# HPt domain-containing protein: nanobody interface variants

The nanobody covered a largely helical face of the HPt domain-containing protein from Roseobacteraceae, where greasy patches sat beside acidic and polar side chains. HPt domains are phosphotransfer modules of bacterial signalling relays. The verdicts on this page rest on computed interface predictions, not measured affinities, and the structures are modelled too.

Target sequence: MIHETQGLPGVDRIQTRFLDMLKDRQATIANLALGAWEGDTVEDINESLTQARGILHQIAATAGSISFDDLGATARACGLKIDDHLKGPDADLALCPGELVLYMDHFVQSCGALIEQHPQLVRV

Starting nanobody: QVQLQESGGGLVQAGGSLRLSCKASGITVSDALMTWYRQAPGKERELVALILSSGLSGTVDSVKGRFTISRDNVQNTVYLEMNNLKPEDTAVYYCNAQTVRLNSEYWGQGTQVTVSS

Structure prediction before any mutation:
């Protein structure tokens, strides 16, 4: 089958797919951060943080193999902060620390920067 | 080079409204975590509202339903709309910006809000 667009082999196609998914993933993480920060119950807060950790783990596991090493490191650092909270003494409080929101938004900002750096790879 | 300049403060009677503005230069507000803090005399600075780089926003419980944070990306300005003001809202209000690109936190000089009973 013949593709309509000419692209670079292999890595560029994978990078394009990753960045397309990253648009949705970063939006989901931003929503989960606000949801956790505004959450009224331990269950809702920790569910939001757990979902965000899962997405961050997937990004951390794959970004380095396609030359997005800095994003992968940022995802891992953010995920570790969430893990520290969930495994720590404050996980029983109905309160998401503002520090976690800052780390999650830092990751979201890093996503935006990466997408901006690769306008030729990102589909509208 | 980064500057945040607050405006719109003043004296208002209880039940009144004000809109604070934070004009940014040297950064793009849509690329940053933008936050309003306030500090009453003799108290610690406290968070009031935030808007994430994505545009999602929230407020602390004590001002929920009365205060709204918003952002104008064309004017590169963040707003805090304050309605049904109470004397306990009296404080200096500060705009804050954090961005990955600069790995830095920036503060405005603050604007005084005084709510008389």
């Amino acid at each position: 089958m013949i593709h309509e667009t000419q692209g670079l082999p292999g890595v560029d196609r994978i990078q394009t797919r990753f960045l397309d998914m990253l648009k949705d993933r970063q939006a989901t993480i931003a929503n989960l951060a606000l949801g956790a920060w505004e959450g009224d119950t331990v269950e809702d807060i920790n569910e939001s943080l757990t979902q965000a950790r899962g997405i961050l783990h997937q990004i951390a596991a794959t970004a380095g193999s396609i030359s997005f090493d800095d994003l992968g490191a940022t995802a891992r650092a953010c995920g570790l902060k969430i893990d520290d909270h969930l495994k720590g003494p404050d996980a029983d409080l109905a309160l998401c620390p503002g520090e976690l929101v800052l780390y999650m938004d830092h990751f979201v900002q890093s996503c935006g920067a990466l997408i901006e750096q690769h306008p030729q790879l990102v589909r509208v | 080079q980064v500057q945040l300049q607050e405006s719109g403060g003043g004296l208002v009677q209880a039940g009144g409204s004000l809109r604070l503005s934070c004009k940014a230069s040297g950064i793009t507000v849509s690329d940053a975590l933008m936050t309003w803090y306030r500090q009453a005399p003799g108290k610690e600075r406290e968070l009031v509202a935030l808007i994430l780089s994505s545009g999602l926003s929230g407020t602390v419980d004590s001002v929920k339903g009365r205060f709204t944070i918003s952002r104008d990306n064309v004017q590169n300005t963040v707003y805090l709309e304050m309605n049904n003001l109470k004397p306990e809202d009296t404080a200096v209000y500060y705009c804050n910006a954090q961005t990955v690109r600069l790995n830095s936190e920036y503060w405005g000089q603050g604007t005084q809000v005084t709510v008389s009973s």

Numbering simply runs along each chain as shown, not by an antibody scheme.

In the starting model, binder residues Leu47, Leu50 and Val60 packed against the target's Trp37, and Leu56 lay on Ala30 and Asn31. Leu52 and Ser53 met Asp105, while Leu33 and Gln98 covered Leu102. In CDR3, Thr99 and Val100 reached Gln109, Val100 also touched His106, and Arg101 formed a salt bridge with Glu116. This design was the first incumbent.

## CDR2 and CDR1 beside Asp105 and Gln109

The first variant carried S53R, in CDR2. Ser53 hydrogen-bonded to the target's Asp105 through both its backbone and its side chain, and it packed against Gln109. Once S53R was introduced, the binder was predicted to become a much weaker one, so the incumbent stayed. The model did not place Arg53 reliably. Arginine is far bulkier than serine, which probably made it hard to fit here.

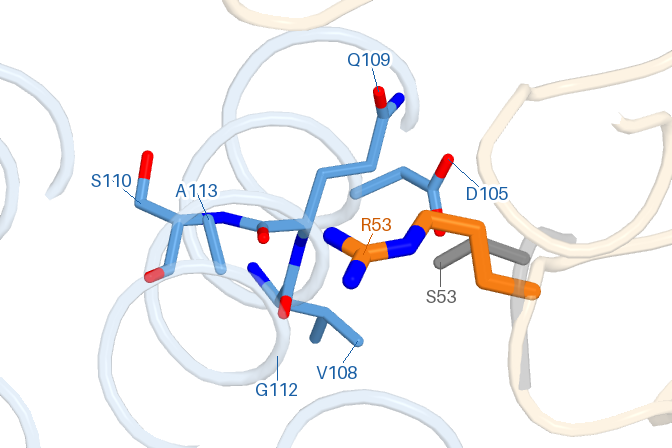
The close-up shows S53R laid onto the earlier design's pose, with the old side chain gray, the new one orange and target residues, including Asp105 and Gln109, blue. Each close-up shows one of several predicted models, with close polar atoms joined by dashes; the discussion ignores those that don't recur across predictions.

The next variant, S53N, changed the same serine and put the same contacts with Asp105 and Gln109 at stake. When introduced into this binder, S53N was predicted to impair binding, and the incumbent was kept. Asn53 had no dependable modelled position either. Asparagine is polar but larger than serine, so size was again a plausible problem.

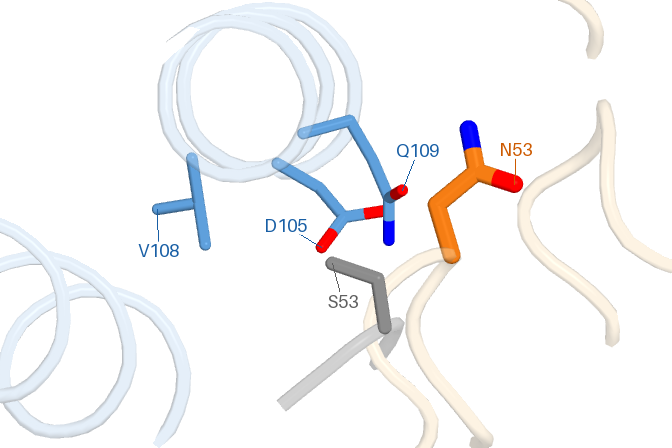
The close-up shows S53N near target residues Asp105, Val108 and Gln109.

Two CDR1 mutations came together next: D31L and L33I. Asp31 made only slight contact with the target's Gln109, while Leu33 packed on Leu102. For this binder, the pair was predicted to hinder binding, and neither mutation was carried forward. Leu31 still met Gln109 only lightly, and Ile33 kept Leu102 while adding contact with Asp105. The contacts did not explain the loss, nor did the pair show which mutation was responsible.

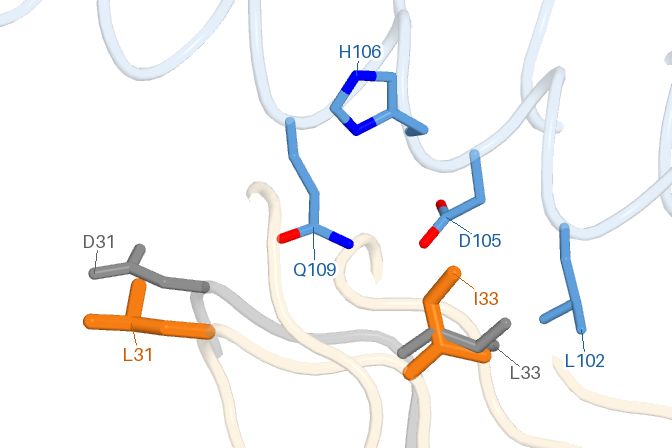
The close-up shows D31L and L33I near target residues Leu102, Asp105, His106 and Gln109.

## CDR2 over the Ala30 helix

The next variant carried L52M. Leu52 packed against the target's Asp105. Once L52M was introduced, the binder was predicted to become a tighter one, and this variant became the incumbent. Met52 held on to Asp105 and also packed on Ala30. Methionine's longer nonpolar side chain likely helped it cover that small alanine.

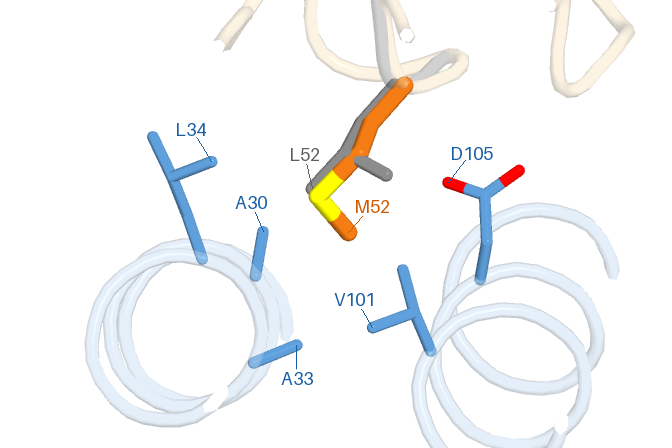
The close-up shows L52M near target residues Ala30, Ala33, Leu34, Val101 and Asp105.

L56I and S57M were then combined. In the incumbent, Leu56 packed on the target's Ala30, Asn31 and Leu34, and Ser57 lightly touched Leu34. When introduced into this binder, the two mutations were predicted to impair binding, so Leu56 and Ser57 remained. Ile56 kept all three of its partners, and Met57 added only a light contact with Glu38. Nothing in these contacts accounted for the result, and the two effects could not be separated.

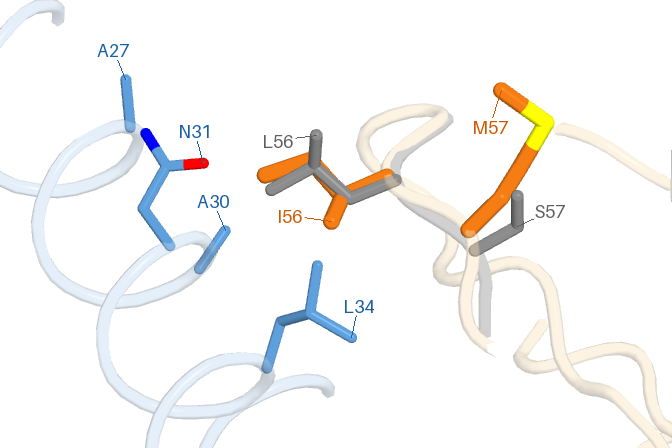
The close-up shows L56I and S57M near target residues Ala27, Ala30, Asn31 and Leu34.

## CDR3 over Leu102 and His106

V100I changed the CDR3 residue that, in the incumbent, packed on the target's His106. For this binder, V100I was predicted to help binding, and the mutation was carried forward. Ile100 packed on Leu102 and Tyr103 as well as His106. Its slightly larger nonpolar side chain probably filled this patch better.

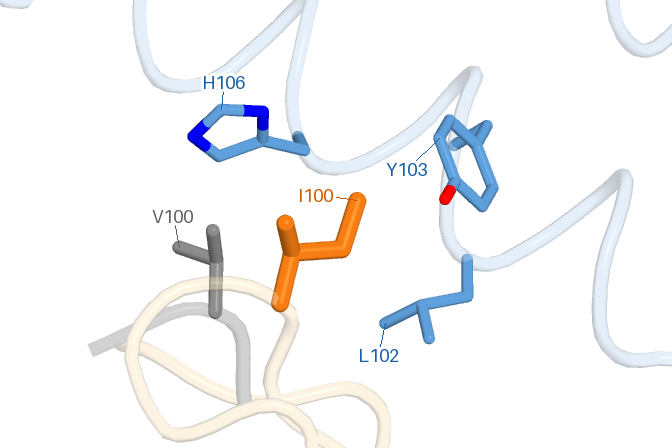
The close-up shows V100I, with the old binder laid onto the new pose, near target residues Leu102, Tyr103 and His106.

## CDR2 facing Leu34, Trp37 and Glu38

The following variant paired S57A with G58D. Ser57 grazed the target's Leu34, and Gly58 lay lightly against Leu34, Trp37 and Glu38. Once both mutations were introduced, the binder was predicted to become a much weaker one, and the incumbent stood. Ala57 still grazed Leu34, while Asp58 packed on Leu34 and Glu38. Placing a negative charge near acidic Glu38 may have contributed, though the pair did not isolate G58D.

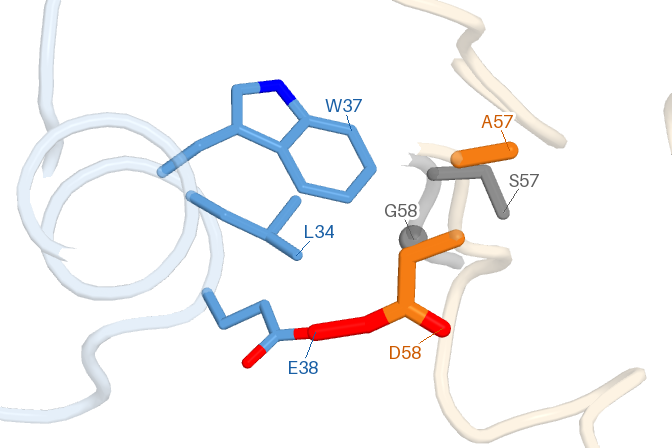
The close-up shows S57A and G58D near target residues Leu34, Trp37 and Glu38.

## Ser53 and its neighbor Leu50

S53T returned to Ser53, which still bonded to the target's Asp105 through backbone and side chain, and now also hydrogen-bonded to Gln109 while packing on it. When introduced into this binder, S53T was predicted to impair binding, and Ser53 was retained. Thr53 kept those hydrogen bonds and packed on both residues, but Gln98 lost its packing on Leu102. Threonine's extra bulk may have disturbed the fit, although the local contacts alone did not show why.

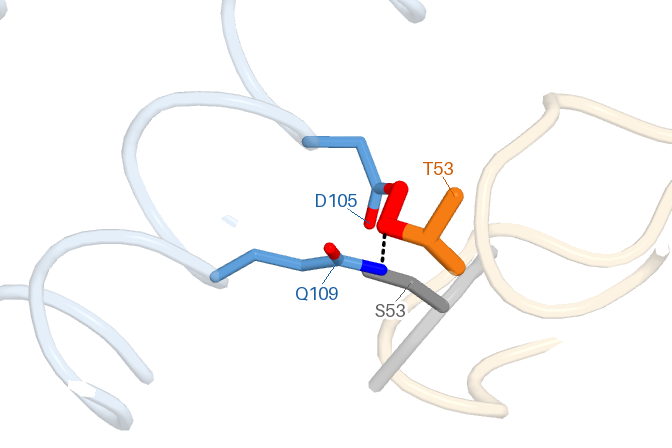
The close-up shows S53T near target residues Asp105 and Gln109.

L50V shortened a CDR2 residue that packed on the target's Trp37. For this binder, L50V was predicted to hinder binding strongly, and Leu50 stayed. Val50 still touched Trp37, but its smaller side chain probably offered less nonpolar surface to that broad aromatic ring.

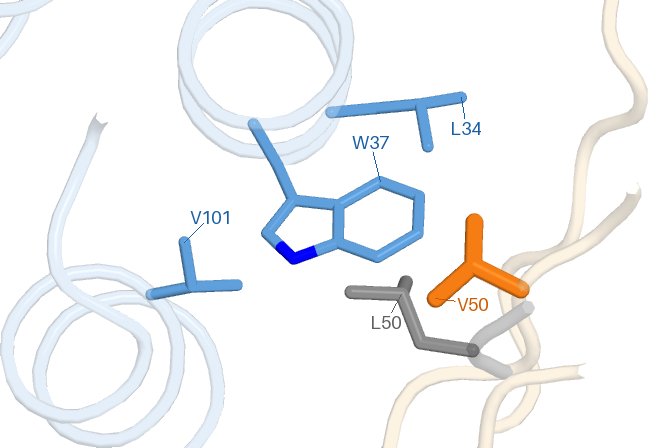
The close-up shows L50V near target residues Leu34, Trp37 and Val101.

## CDR3 and the Trp37 contact

T99R and I100Q were introduced together. Thr99 met the target's Leu102 only lightly, while Ile100 packed on Leu102, Tyr103 and His106. Once the pair was in place, the binder was predicted to become a weaker one, and the incumbent was unchanged. Arg99 gained little. Gln100 hydrogen-bonded to His106 but lost its packing on Leu102, and a polar side chain was probably a poorer match for that leucine. The separate contributions remained unknown.

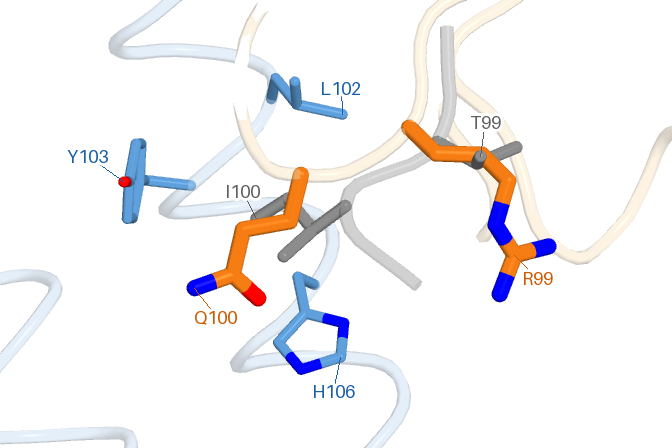
The close-up shows T99R and I100Q near target residues Leu102, Tyr103 and His106.

The next variant joined L50I to T99S. Leu50 packed on the target's Trp37, and Thr99 lightly touched Leu102. When introduced into this binder, the pair was predicted to improve binding, and both mutations entered the incumbent. Ile50 and Ser99 kept their predecessors' contacts, while Met52 lost packing on Val101. The contacts therefore left the gain unexplained, and neither mutation could claim it alone.

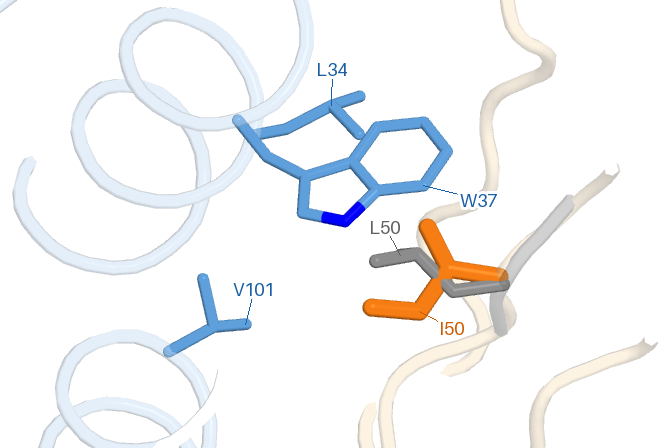
The close-up shows L50I near target residues Leu34, Trp37 and Val101.

I50L was then tried with S53T. Ile50 packed on the target's Trp37, and Ser53 held its bonds to Asp105 and Gln109. For this binder, the combination was predicted to hinder binding strongly, so Ile50 and Ser53 stayed. Leu50 added packing on Val101, but Thr53 kept only its packing on Gln109. Losing the hydrogen bonds to Asp105 was a likely factor, even though Gln98 and Ile100 gained backbone hydrogen bonds to Gln109.

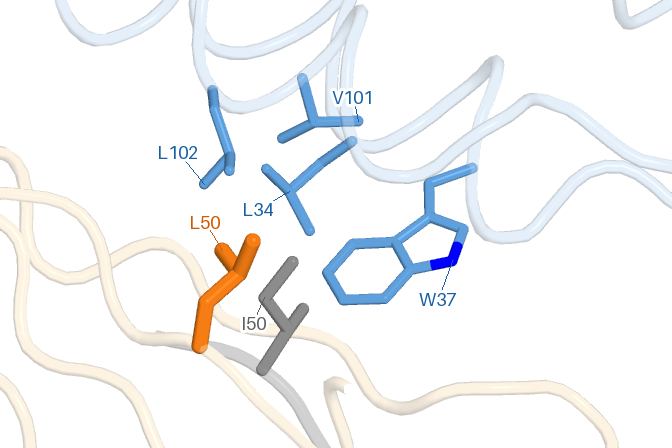
The close-up shows I50L near target residues Leu34, Trp37, Val101 and Leu102.

## Ser53 with the outer loop residues

S53T appeared again, now beside R101A. Ser53 had the same Asp105 and Gln109 contacts, while Arg101 no longer had a steady partner on the target. Once the two mutations were introduced, the binder was predicted to become a much weaker one, and the incumbent held. Thr53 kept its bonds to Asp105 but lost Gln109, and Ala101 touched nothing steadily. The lost polar contact may have mattered, but R101A was never tested alone.

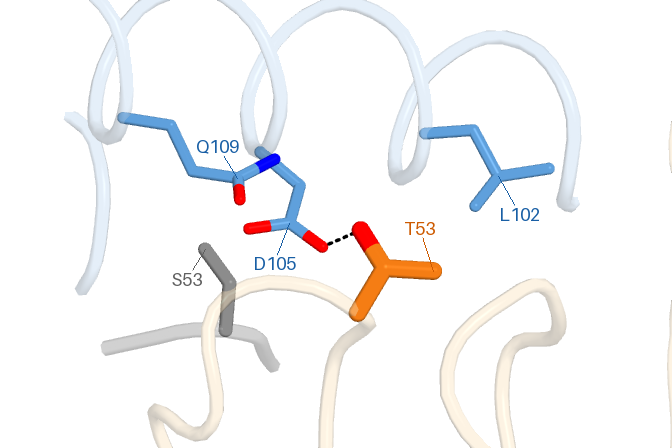
The close-up shows S53T near target residues Leu102, Asp105 and Gln109.

S54T came with T59Q. Ser54 brushed the target's Ala30, Asp105 and Val108, and Thr59 brushed Trp37 and Glu38. When introduced into this binder, the pair was predicted to impair binding strongly, and neither was adopted. Thr54 packed on Val108, while Gln59 kept the same light contacts. These changes did not explain so large a loss.

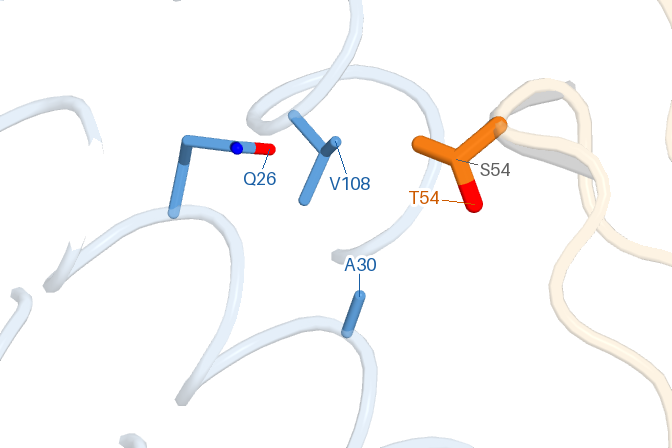
The close-up shows S54T near target residues Gln26, Ala30 and Val108.

## CDR3 on Leu102

I100V changed the residue packed on the target's Leu102, Tyr103 and His106. For this binder, I100V was predicted to be roughly binding-neutral, and the incumbent kept Ile100. Val100 touched the same three residues. Both side chains are nonpolar and similar in size, which probably made them interchangeable in this context.

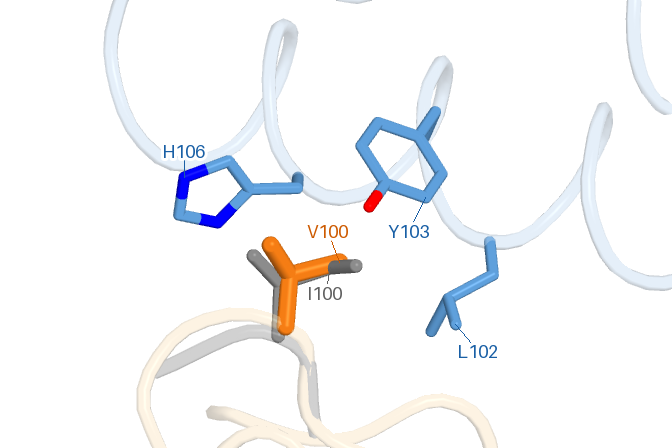
The close-up shows I100V near target residues Leu102, Tyr103 and His106.

Q98R altered the neighboring CDR3 residue Gln98, which packed on the target's Leu102. Once Q98R was introduced, the binder was predicted to become a much weaker one, and Gln98 remained. Arg98 still packed on Leu102, but a longer, charged side chain was probably less suited to this nonpolar neighbor.

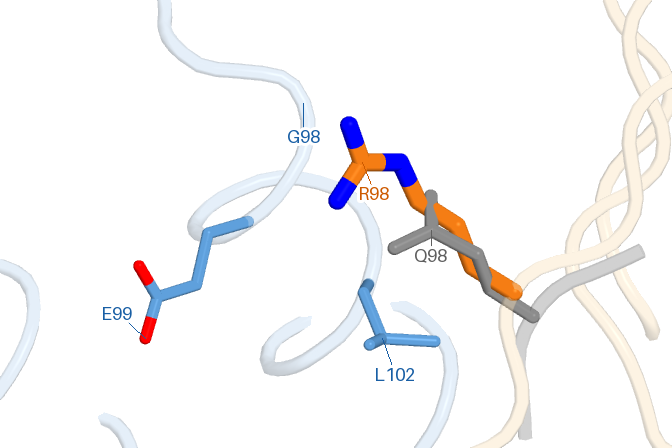
The close-up shows Q98R near target residues Gly98, Glu99 and Leu102.

## The CDR2 center and Gly58

M52I and S53V were combined. Met52 packed on the target's Ala30, Ala33 and Asp105, and Ser53 bonded to Asp105 and Gln109. When introduced into this binder, the pair was predicted to impair binding strongly, leaving the incumbent in place. Neither new residue was positioned reliably. Valine's side chain cannot hydrogen-bond as serine's does, a probable handicap, but the effect of M52I was not isolated.

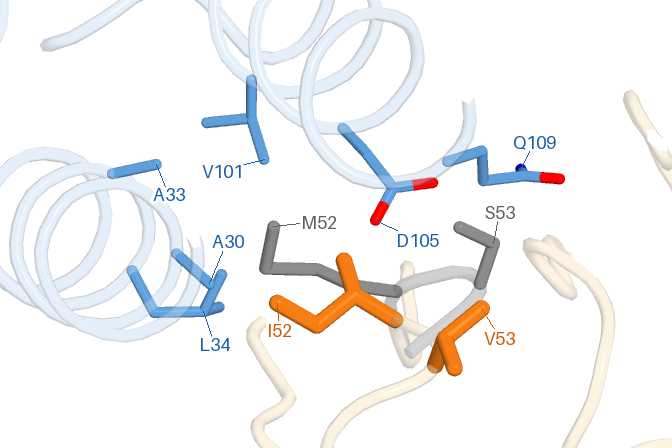
The close-up shows M52I and S53V near target residues Ala30, Ala33, Leu34, Val101, Asp105 and Gln109.

G58V replaced the glycine that lay lightly against the target's Leu34, Trp37 and Glu38. For this binder, G58V was predicted to hinder binding strongly, and Gly58 was kept. Val58 packed on Leu34, yet Met52 lost Ala33 and Ser53 lost its packing on Gln109. Added bulk was the likely problem, and it would fit the earlier G58D result too; charge could not explain both.

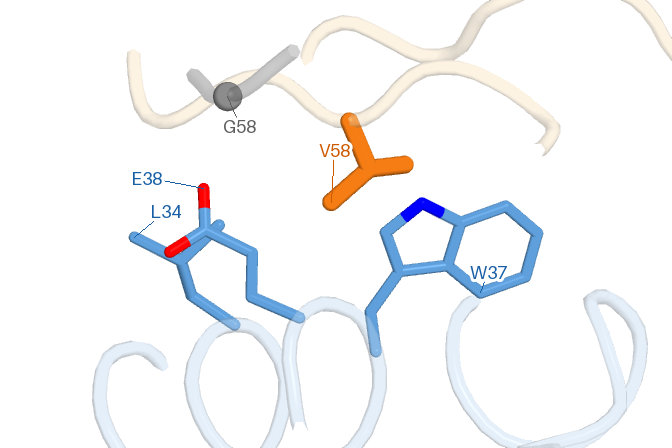
The close-up shows G58V near target residues Leu34, Trp37 and Glu38.

## The assembled interface

The overall best was the incumbent carrying L50I, L52M, T99S and V100I, predicted to bind far better than the starting nanobody.

Best design: QVQLQESGGGLVQAGGSLRLSCKASGITVSDALMTWYRQAPGKERELVAIIMSSGLSGTVDSVKGRFTISRDNVQNTVYLEMNNLKPEDTAVYYCNAQSIRLNSEYWGQGTQVTVSS

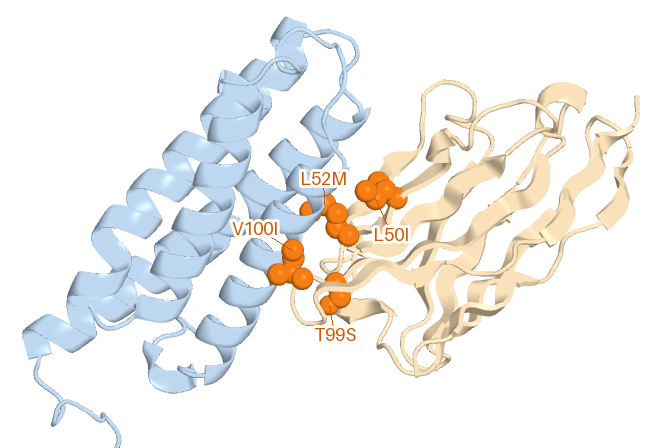
The whole complex shows the target in pale blue and the binder in pale orange, with the side chains that differ from the start as orange spheres.

## What this target wants from a binder

The predictions favored a small, polar Ser53 facing the target's Asp105 and Gln109. Arginine, asparagine and threonine each lowered the predicted binding on their own, and valine did so alongside M52I. Beside it, a long, nonpolar Met52 suited Ala30, Ala33 and Asp105 better than leucine did.

Against Trp37, the predictions favored a nonpolar side chain larger than valine at position 50. Isoleucine's advantage over leucine was less certain, because it arrived with T99S and was reversed only alongside S53T. Leu47 and Val60 also packed on Trp37, and Lys64 formed a salt bridge with Glu38, but none of these was varied.

Over Leu102, Tyr103 and His106, position 100 called for a nonpolar side chain. Isoleucine beat valine in one background and matched it in a later one, while glutamine did worse alongside T99R. Gln98 was better left uncharged, and Leu33 and Leu56 were best kept, though each was tested only in a pair.

The clearest things to avoid were bulk at Ser53 and any side chain at Gly58, with the caution that G58D was tested only with S57A. Extra contacts alone were a poor guide: several variants gained them and were still predicted to bind less well.